Client: The target is a bacterial intracellular proteinase inhibitor BsuPI domain-containing protein.

Target sequence: MNIMLFLGFLTFLYGSDNNQDLLEIDLRERLVNDNQIRIVVQIDNNSKREISKLDGFLLQINNKGNVISEKRITFLELADGVLKPKKSVSKFIVFPLNQTRPDRYEFYVGKVRFRNDYRVYTYHPAIGFYRVD

Starting minibinder: MSAEEAIKDFMHFMIFLVDDEKLRKKLQEVLDDKIEEFVKKYENEGPKSAASEIASIILSVLFKGEEDKKLGKVFKKLAEKYAEKLEKEEEEQ

This is the structural model for those sequences.
Amino acid sequence: MNIMLFLGFLTFLYGSDNNQDLLEIDLRERLVNDNQIRIVVQIDNNSKREISKLDGFLLQINNKGNVISEKRITFLELADGVLKPKKSVSKFIVFPLNQTRPDRYEFYVGKVRFRNDYRVYTYHPAIGFYRVD
Amino acid sequence: MSAEEAIKDFMHFMIFLVDDEKLRKKLQEVLDDKIEEFVKKYENEGPKSAASEIASIILSVLFKGEEDKKLGKVFKKLAEKYAEKLEKEEEEQ
């Protein structure tokens, strides 16, 4: 058996899971210079609905597990149009870089609204969308 | 995911639903002091019990004895849904 074909088959089996997060949240770290790091937050809309309002908080967490900074990120306001299914939005925050003990970054969705819907939701991968108003 | 990691993830999720920065800072102080208690509750009584207590403490700080029945139902339901997911993942191991 060709080992490359076997490994490809295994990744196909594990990768064909239909349980996909309705919002996929990705954080990427990019060095700006010796003293600054850029954290890019990308959100993919894997739901079937158009999103008209989307915000959340990016947390900077030190190596002891303490939250040392919190920054609100607004991806969409009502005037910005919508985030359509299968599309993405990204924004970034620049933090001071701790060169000796790197910080961790986590992002939590705050509020979500859908196009033509007055209801306000939140989102978490373990819960999905849930109305909070 | 460890009990401590799950507890911190849920705490941060719930805290950062709150728009007021001063209230978020107070919630962080109150809840951080109780992480060991939440971990013991998770391990002894399950994730639903721990998540429900976190939600209850958040509500008491936000309203200081004044009840908001609608928000209380939302927070308790969020705790229930989070815990249900964790319990399902533990059964699949």
């Amino acid at each position: 058996m060709n080992i490359m074909l076997f490994l490809g088959f295994l990744t196909f089996l594990y990768g064909s899971d239909n349980n996909q997060d309705l919002l996929e949240i990705d954080l990427r770290e990019r060095l700006v210079n010796d003293n600054q790091i850029r954290i890019v937050v990308q959100i993919d809309n894997n739901s079937k609905r158009e999103i008209s309002k989307l915000d959340g908080f990016l947390l900077q967490i030190n190596n002891k597990g303490n939250v040392i900074s919190e920054k609100r990120i607004t991806f969409l306001e009502l005037a910005d149009g919508v985030l359509k299914p299968k599309k993405s939005v990204s924004k970034f925050i620049v933090f001071p870089l701790n060169q000796t003990r790197p910080d961790r970054y986590e992002f939590y969705v705050g509020k979500v609204r859908f196009r033509n819907d007055y209801r306000v939701y939140t989102y978490h991968p373990a819960i999905g969308f849930y109305r909070v108003d | 995911m460890s009990a401590e990691e799950a507890i911190k993830d849920f705490m941060h999720f719930m805290i950062f639903l709150v728009d007021d920065e001063k209230l978020r800072k107070k919630l962080q102080e109150v809840l951080d002091d109780k992480i060991e208690e939440f971990v013991k509750k998770y391990e002894n009584e399950g994730p639903k019990s721990a998540a429900s207590e976190i939600a209850s403490i958040i509500l008491s700080v936000l309203f200081k004895g004044e009840e908001d029945k609608k928000l209380g139902k939302v927070f308790k339901k969020l705790a229930e849904k989070y815990a249900e997911k964790l319990e399902k993942e533990e059964e699949e191991q």

Consultant: Every structure and binding effect here is computed, so however plausible, none is a measurement.

Client: The first round swaps the binder's phenylalanine 13 to tyrosine, leucine 78 to methionine and lysine 85 to glutamine. Phe13, in helix 1, lies against the target's Tyr108, Thr122, His124 and Ile127. In helix 4, Leu78 meets target Ile127 and Tyr130, and Lys85 meets Ala126.

Consultant: Together they are predicted to be very harmful, so the start remains the parent. Tyr13 loses Thr122 and Ile127, Met78 trades Ile127 for Thr122, and Gln85 keeps Ala126. The binder's Asp9 and His12 also lose hydrogen bonds to target Tyr108 and Glu106, respectively. Poorer packing around Ile127 may be responsible, but no swap is isolated.

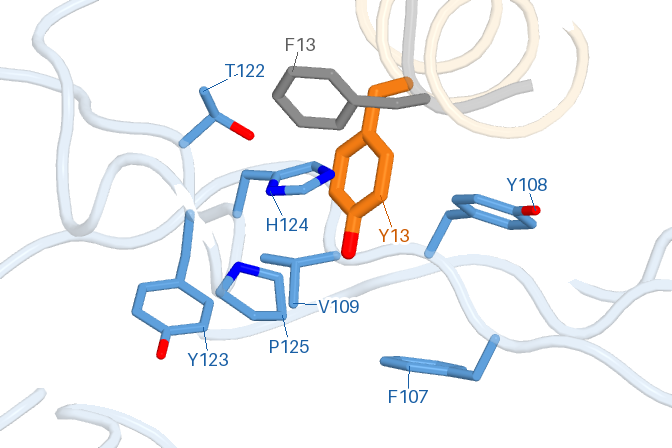
Phenylalanine 13 to tyrosine near target Tyr108, Thr122 and His124, with the old side chain gray, the new one orange and target residues blue. Each close-up shows one of several predicted models, with close polar atoms joined by dashes; the text counts only contacts that most of the models share.

Client: What about lysine 70 to arginine in helix 4? The lysine rests on the target's Asp133 and hydrogen-bonds to its backbone.

Consultant: It is predicted to be harmless but no help, and the parent stays. Arginine makes the same contacts, so the two long, positive side chains seem interchangeable here.

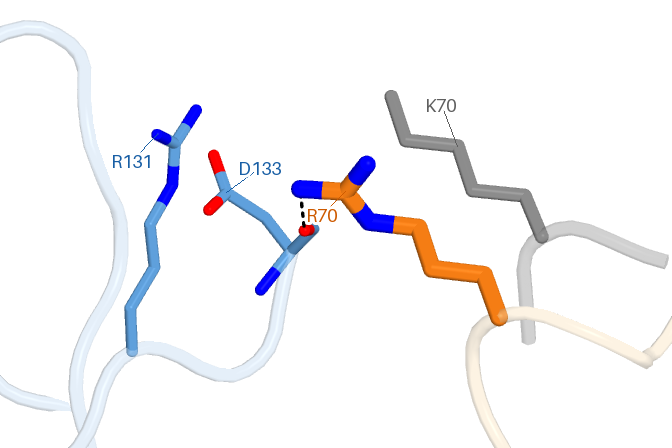
Lysine 70 to arginine beside target Arg131 and Asp133.

Client: Next is phenylalanine 16 to histidine in helix 1, where the ring touches the target's Phe57, Leu59 and Glu70.

Consultant: This outperforms in silico and becomes the parent. His16 keeps those neighbors and hydrogen-bonds to Glu70, while the binder's Gln28 gives up its own bond to that residue. The binder's Leu17 also gains a backbone hydrogen bond to target Lys111. Histidine probably suits this mixed patch by offering a flat ring to the hydrophobic residues and a polar nitrogen to the carboxylate.

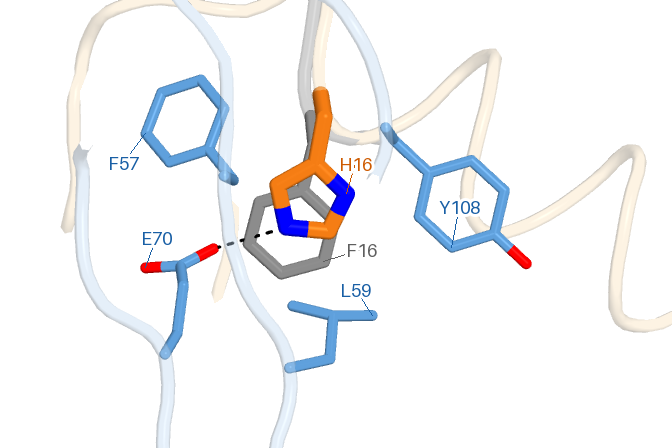
Phenylalanine 16 to histidine among target Phe57, Leu59, Glu70 and Tyr108.

Client: And lysine 8 to arginine? That helix 1 lysine only grazes the target's Gly65 and Tyr108.

Consultant: The prediction is level with the parent, which we keep. Arg8 settles against Gly65 and hydrogen-bonds to its backbone, but a bond at the rim may do little more than replace one to water.

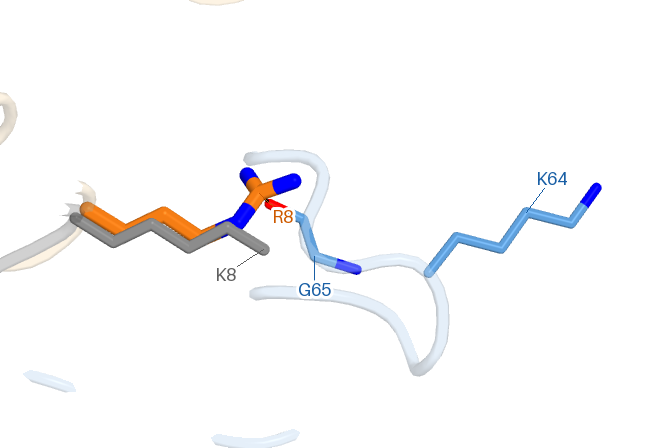
Lysine 8 to arginine near target Lys64 and Gly65.

Client: Now lysine 64 to glycine in a loop, with lysine 85 to arginine and glutamate 89 to leucine in helix 4. Only Lys85 has a lasting target contact, with Ala126.

Consultant: The combination is predicted to strengthen binding and is carried forward. Leu89 reaches the target's Phe12, Arg85 keeps Ala126, and Gly64 makes no regular contact. The backbone bond from Leu17 disappears. Covering an aromatic ring with leucine is a plausible source of the gain, though any of the swaps could contribute.

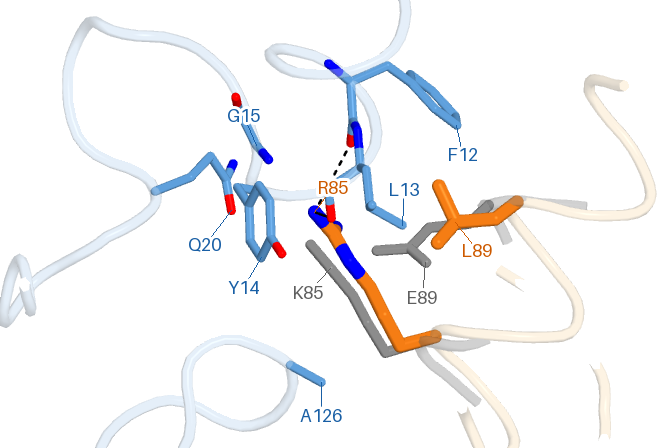
Lysine 85 to arginine and glutamate 89 to leucine, with target Phe12, Leu13 and Ala126.

Client: Suppose we repeat lysine 8 to arginine on this parent, where Lys8 still just brushes target Gly65 and Tyr108.

Consultant: It comes out neither ahead nor behind in the prediction and is not kept. The backbone bond to Gly65 returns, again without apparent benefit.

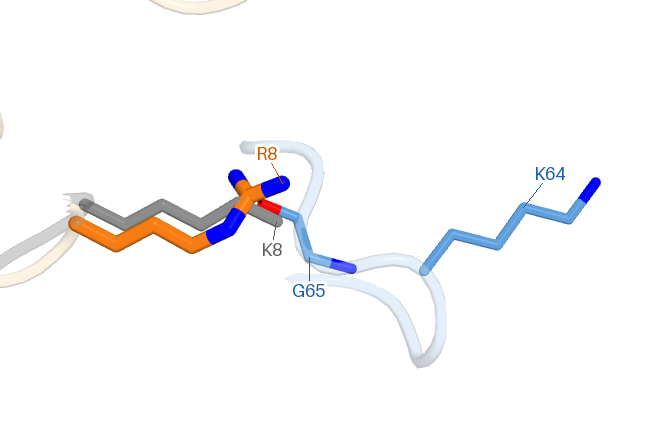
Lysine 8 to arginine alongside target Lys64 and Gly65.

Client: How does histidine 12 to arginine fare? In helix 1, it contacts the target's Leu59, Val67 and Tyr108 and hydrogen-bonds to Glu106.

Consultant: Predicted binding is about the same, so His12 stays. Arginine trades Val67 for Ile61, forms a salt bridge with Glu106 and bonds to Gly65's backbone. It also approaches the target's Arg104, where repulsion might offset those gains.

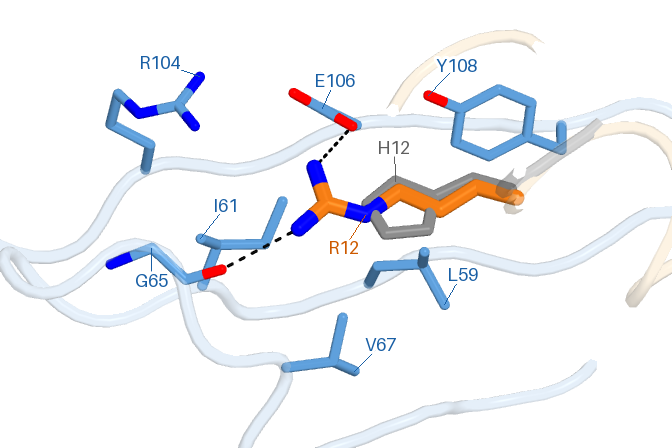
Histidine 12 to arginine amid target Leu59, Ile61, Arg104, Glu106 and Tyr108.

Client: What of serine 2 to threonine, near the binder's N-terminus and without a stable target contact?

Consultant: No real effect is predicted, and the parent stands. Threonine makes no lasting contact either, so its extra methyl presumably has nothing to meet.

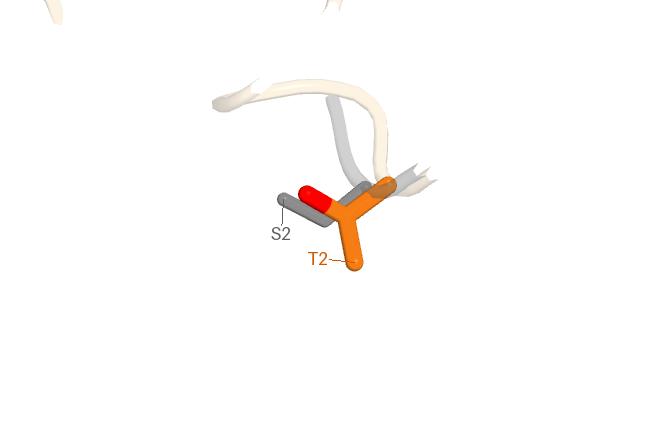
Serine 2 to threonine, with no target residue near enough to show.

Client: This round joins lysine 8 to arginine, histidine 12 to arginine and aspartate 32 to asparagine. Lys8 skims target Gly65, His12 bonds to target Glu106, and Asp32 in helix 2 has no regular partner.

Consultant: The set ties with the parent in silico and is dropped. Both arginines bond to Gly65's backbone, Arg12 pairs with Glu106, and Asn32 grazes target Asn66. Arg104 is not close this time, so repulsion alone is unlikely to explain why Arg12 brings no gain.

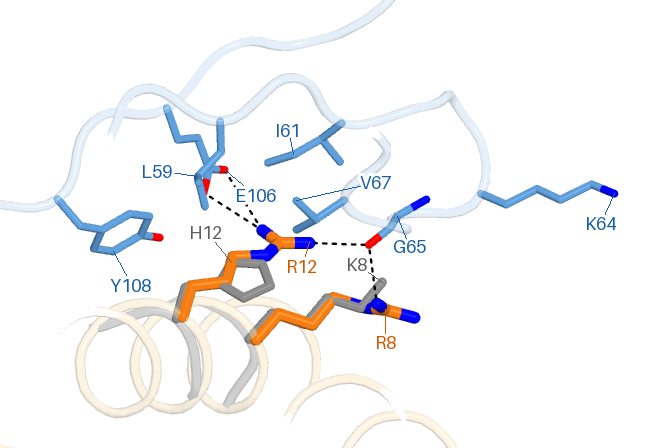
Lysine 8 and histidine 12, each to arginine, near target Gly65, Glu106 and Tyr108.

Client: Take lysine 8 to arginine and histidine 12 to arginine again, from those same contacts, but add glutamate 84 to lysine, a helix 4 position with no target partner.

Consultant: That is predicted to be harmless, with no advantage to carry forward. The arginines repeat their bonds, target Arg104 is close again, and Lys84 finds no partner. Extra polar contacts along this edge seem to add little.

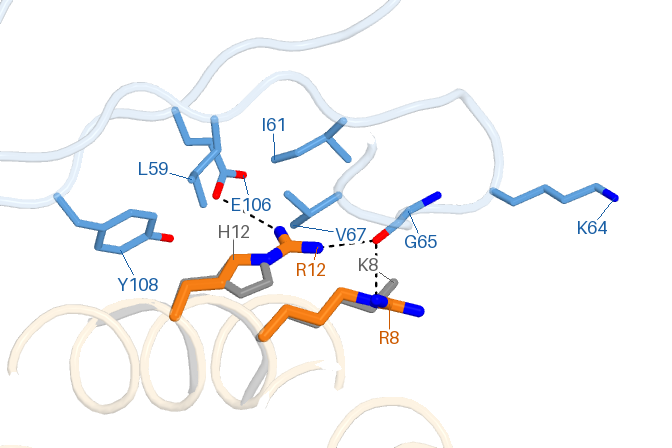
Lysine 8 and histidine 12, each to arginine, with target Gly65, Arg104 and Glu106.

Client: In the current parent, Lys70 makes only glancing contact with target Asp133. What does lysine 70 to arginine do here?

Consultant: It leaves predicted binding essentially unchanged, so lysine remains. Arginine restores the packing and backbone bond to Asp133, which suggests that this contact at the target's tip matters little.

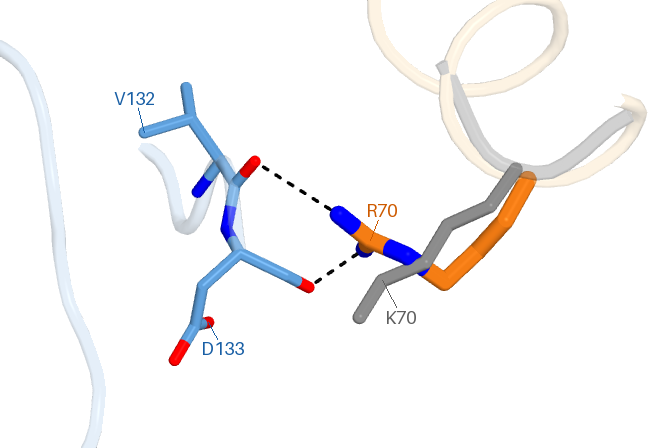
Lysine 70 to arginine beside target Val132 and Asp133.

Client: Consider aspartate 9 to tyrosine, arginine 24 to lysine and glutamate 92 to serine. Asp9 in helix 1 hydrogen-bonds to target Tyr108 and His124. Arg24 in helix 2 lies on target Phe57 and forms a salt bridge with Glu70, near Arg72. Glu92 in helix 4 has no partner.

Consultant: This variant underperforms badly in silico and is discarded. Its placement is too uncertain to read new contacts. A bulky tyrosine may be unable to replace Asp9's compact carboxylate, and lysine lacks arginine's flat, bonding head, but these remain guesses.

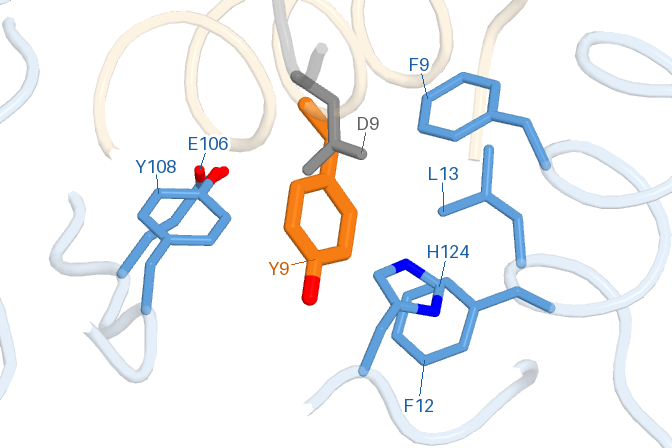
Aspartate 9 to tyrosine, with target Glu106, Tyr108 and His124.

Client: Then histidine 12 to glutamine, phenylalanine 13 to methionine and glutamate 92 to aspartate? His12 and Phe13 flank target Tyr108, with His12 bonded to Glu106, while Glu92 is free.

Consultant: These are predicted to weaken binding, and the parent holds. Gln12 loses Val67 and the Glu106 bond, Met13 retains only His124, and Asp92 stays free. A flexible methionine probably fills Phe13's site less well, though the losses at position 12 could matter too.

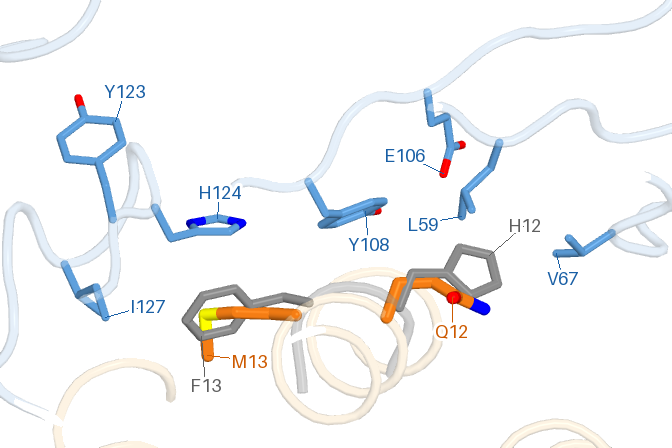
Histidine 12 to glutamine and phenylalanine 13 to methionine near target Glu106, Tyr108, His124 and Ile127.

Client: In helix 4, take leucine 78 to glutamate, tyrosine 82 to phenylalanine and lysine 88 to threonine. Leu78 covers target Ile127 and Tyr130, Tyr82 covers His124, Ala126 and Ile127, and Lys88 has no partner.

Consultant: That comes out far behind in the prediction and is set aside. The binder shifts: Glu78 only skims Tyr130 and Asp133, Phe82 moves to Tyr130, and Thr88 remains free. The binder's Val74 and Lys77 lose their packing too. A charge on this hydrophobic patch is a likely cause, although Tyr82's hydroxyl may also be missed.

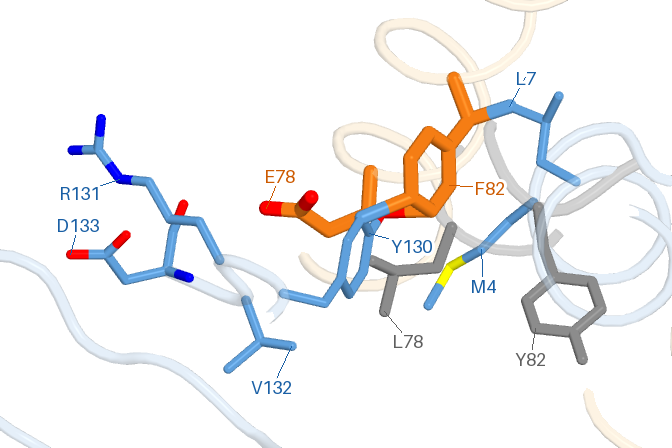
Leucine 78 to glutamate and tyrosine 82 to phenylalanine near target Tyr130 and Asp133, with the old binder laid onto the new pose.

Client: What about arginine 24 to glutamine, arginine 85 to isoleucine and leucine 89 to isoleucine? On the target, these touch Phe57 and Glu70, Ala126, and Phe12, respectively.

Consultant: They are predicted to weaken binding sharply, so none is kept. Gln24 retains Phe57 but loses the salt bridge, and Ile89 loses Phe12, perhaps because it branches closer to the backbone. Ile85 adds Ile127, while the binder's Tyr82 loses Ala126. The lost charge pair and packing could both contribute.

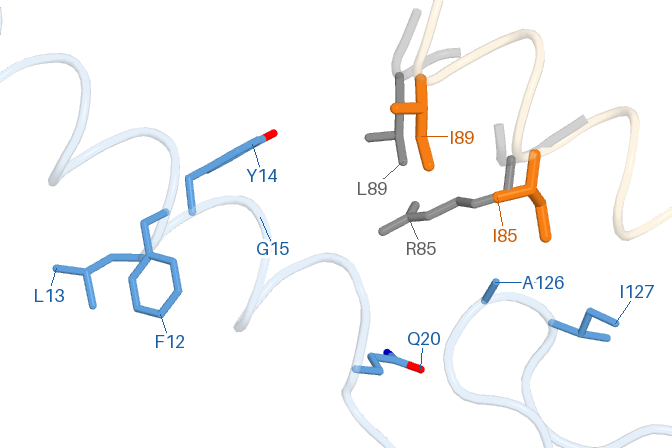
Arginine 85 and leucine 89, each to isoleucine, near target Phe12, Ala126 and Ile127.

Client: And aspartate 9, arginine 24 and tyrosine 82, each to asparagine? Asp9 bonds to target Tyr108 and His124, Arg24 pairs with target Glu70, and Tyr82 lies over target Ala126 and Ile127.

Consultant: The predicted harm is large, and the parent stays. No reliable binding arrangement emerges, so new contacts are unknown. Removing both charges and an aromatic ring plausibly undermines several anchors at once.

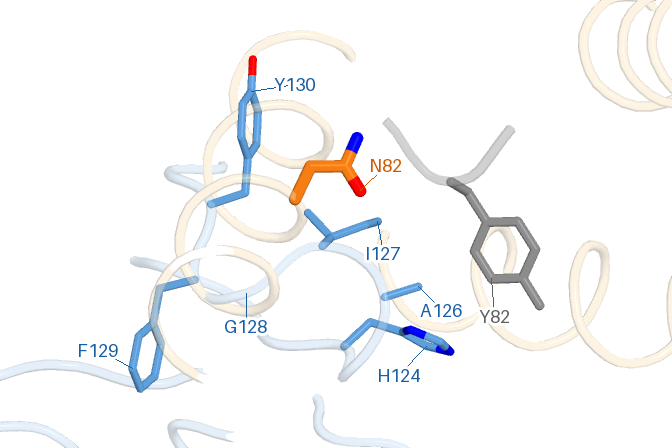
Tyrosine 82 to asparagine near target His124, Ala126 and Ile127, with the variant laid onto the parent's pose.

Client: Now glutamate 21 to leucine, lysine 70 to histidine and glutamate 92 to tyrosine. Glu21 in helix 2 sits near the target's like-charged Glu70, Lys70 brushes target Asp133, and Glu92 is free.

Consultant: The variant performs much like the parent in silico and is not adopted. Leu21 removes the charge opposition, His70 bonds to Asp133's backbone, and Tyr92 grazes target Leu13. These look favorable, so the contacts don't explain the tie.

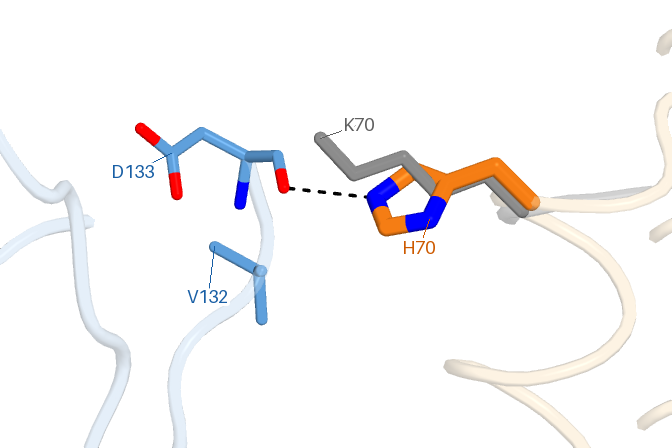
Lysine 70 to histidine beside target Val132 and Asp133.

Client: Which design is best overall?

Consultant: The parent from round five, carrying His16, Gly64, Arg85 and Leu89. It comes out far ahead of the start in the prediction, with a confidently modelled interface.

Final sequence: MSAEEAIKDFMHFMIHLVDDEKLRKKLQEVLDDKIEEFVKKYENEGPKSAASEIASIILSVLFGGEEDKKLGKVFKKLAEKYAERLEKLEEEQ

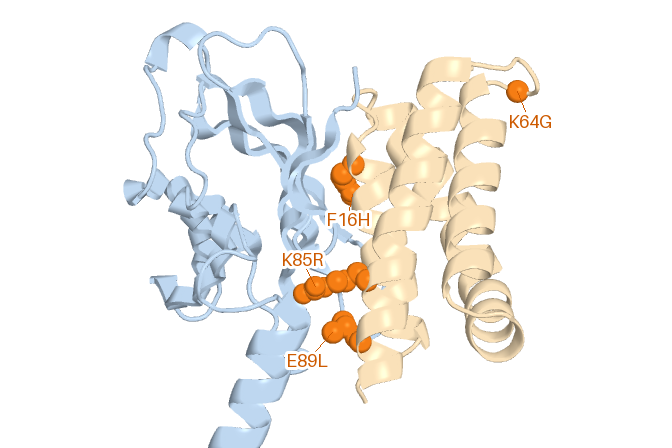
The final complex, with the target pale blue, the binder pale orange and side chains that differ from the start as orange spheres.

Client: So what does this target want from a binder?

Consultant: The predictions favor hydrophobic cover around the target's Tyr108, His124, Ile127 and Tyr130, supplied by the binder's Phe13, Leu78 and Tyr82, with Leu89 extending to target Phe12. They also favor matched polar partners: Asp9 for Tyr108 and His124, histidine or arginine at 12 for Glu106, and His16 with Arg24 for the patch at Phe57 and Glu70. Only His16's benefit is isolated; the rest is largely inferred from combined swaps.

Binder positions 2, 8 and 70 tolerate the swaps tried, and extra bonds at the rim bring no predicted gain. The predictions argue against putting a charge at 78, giving up the rings at 13 or 82, or replacing Asp9 or Arg24.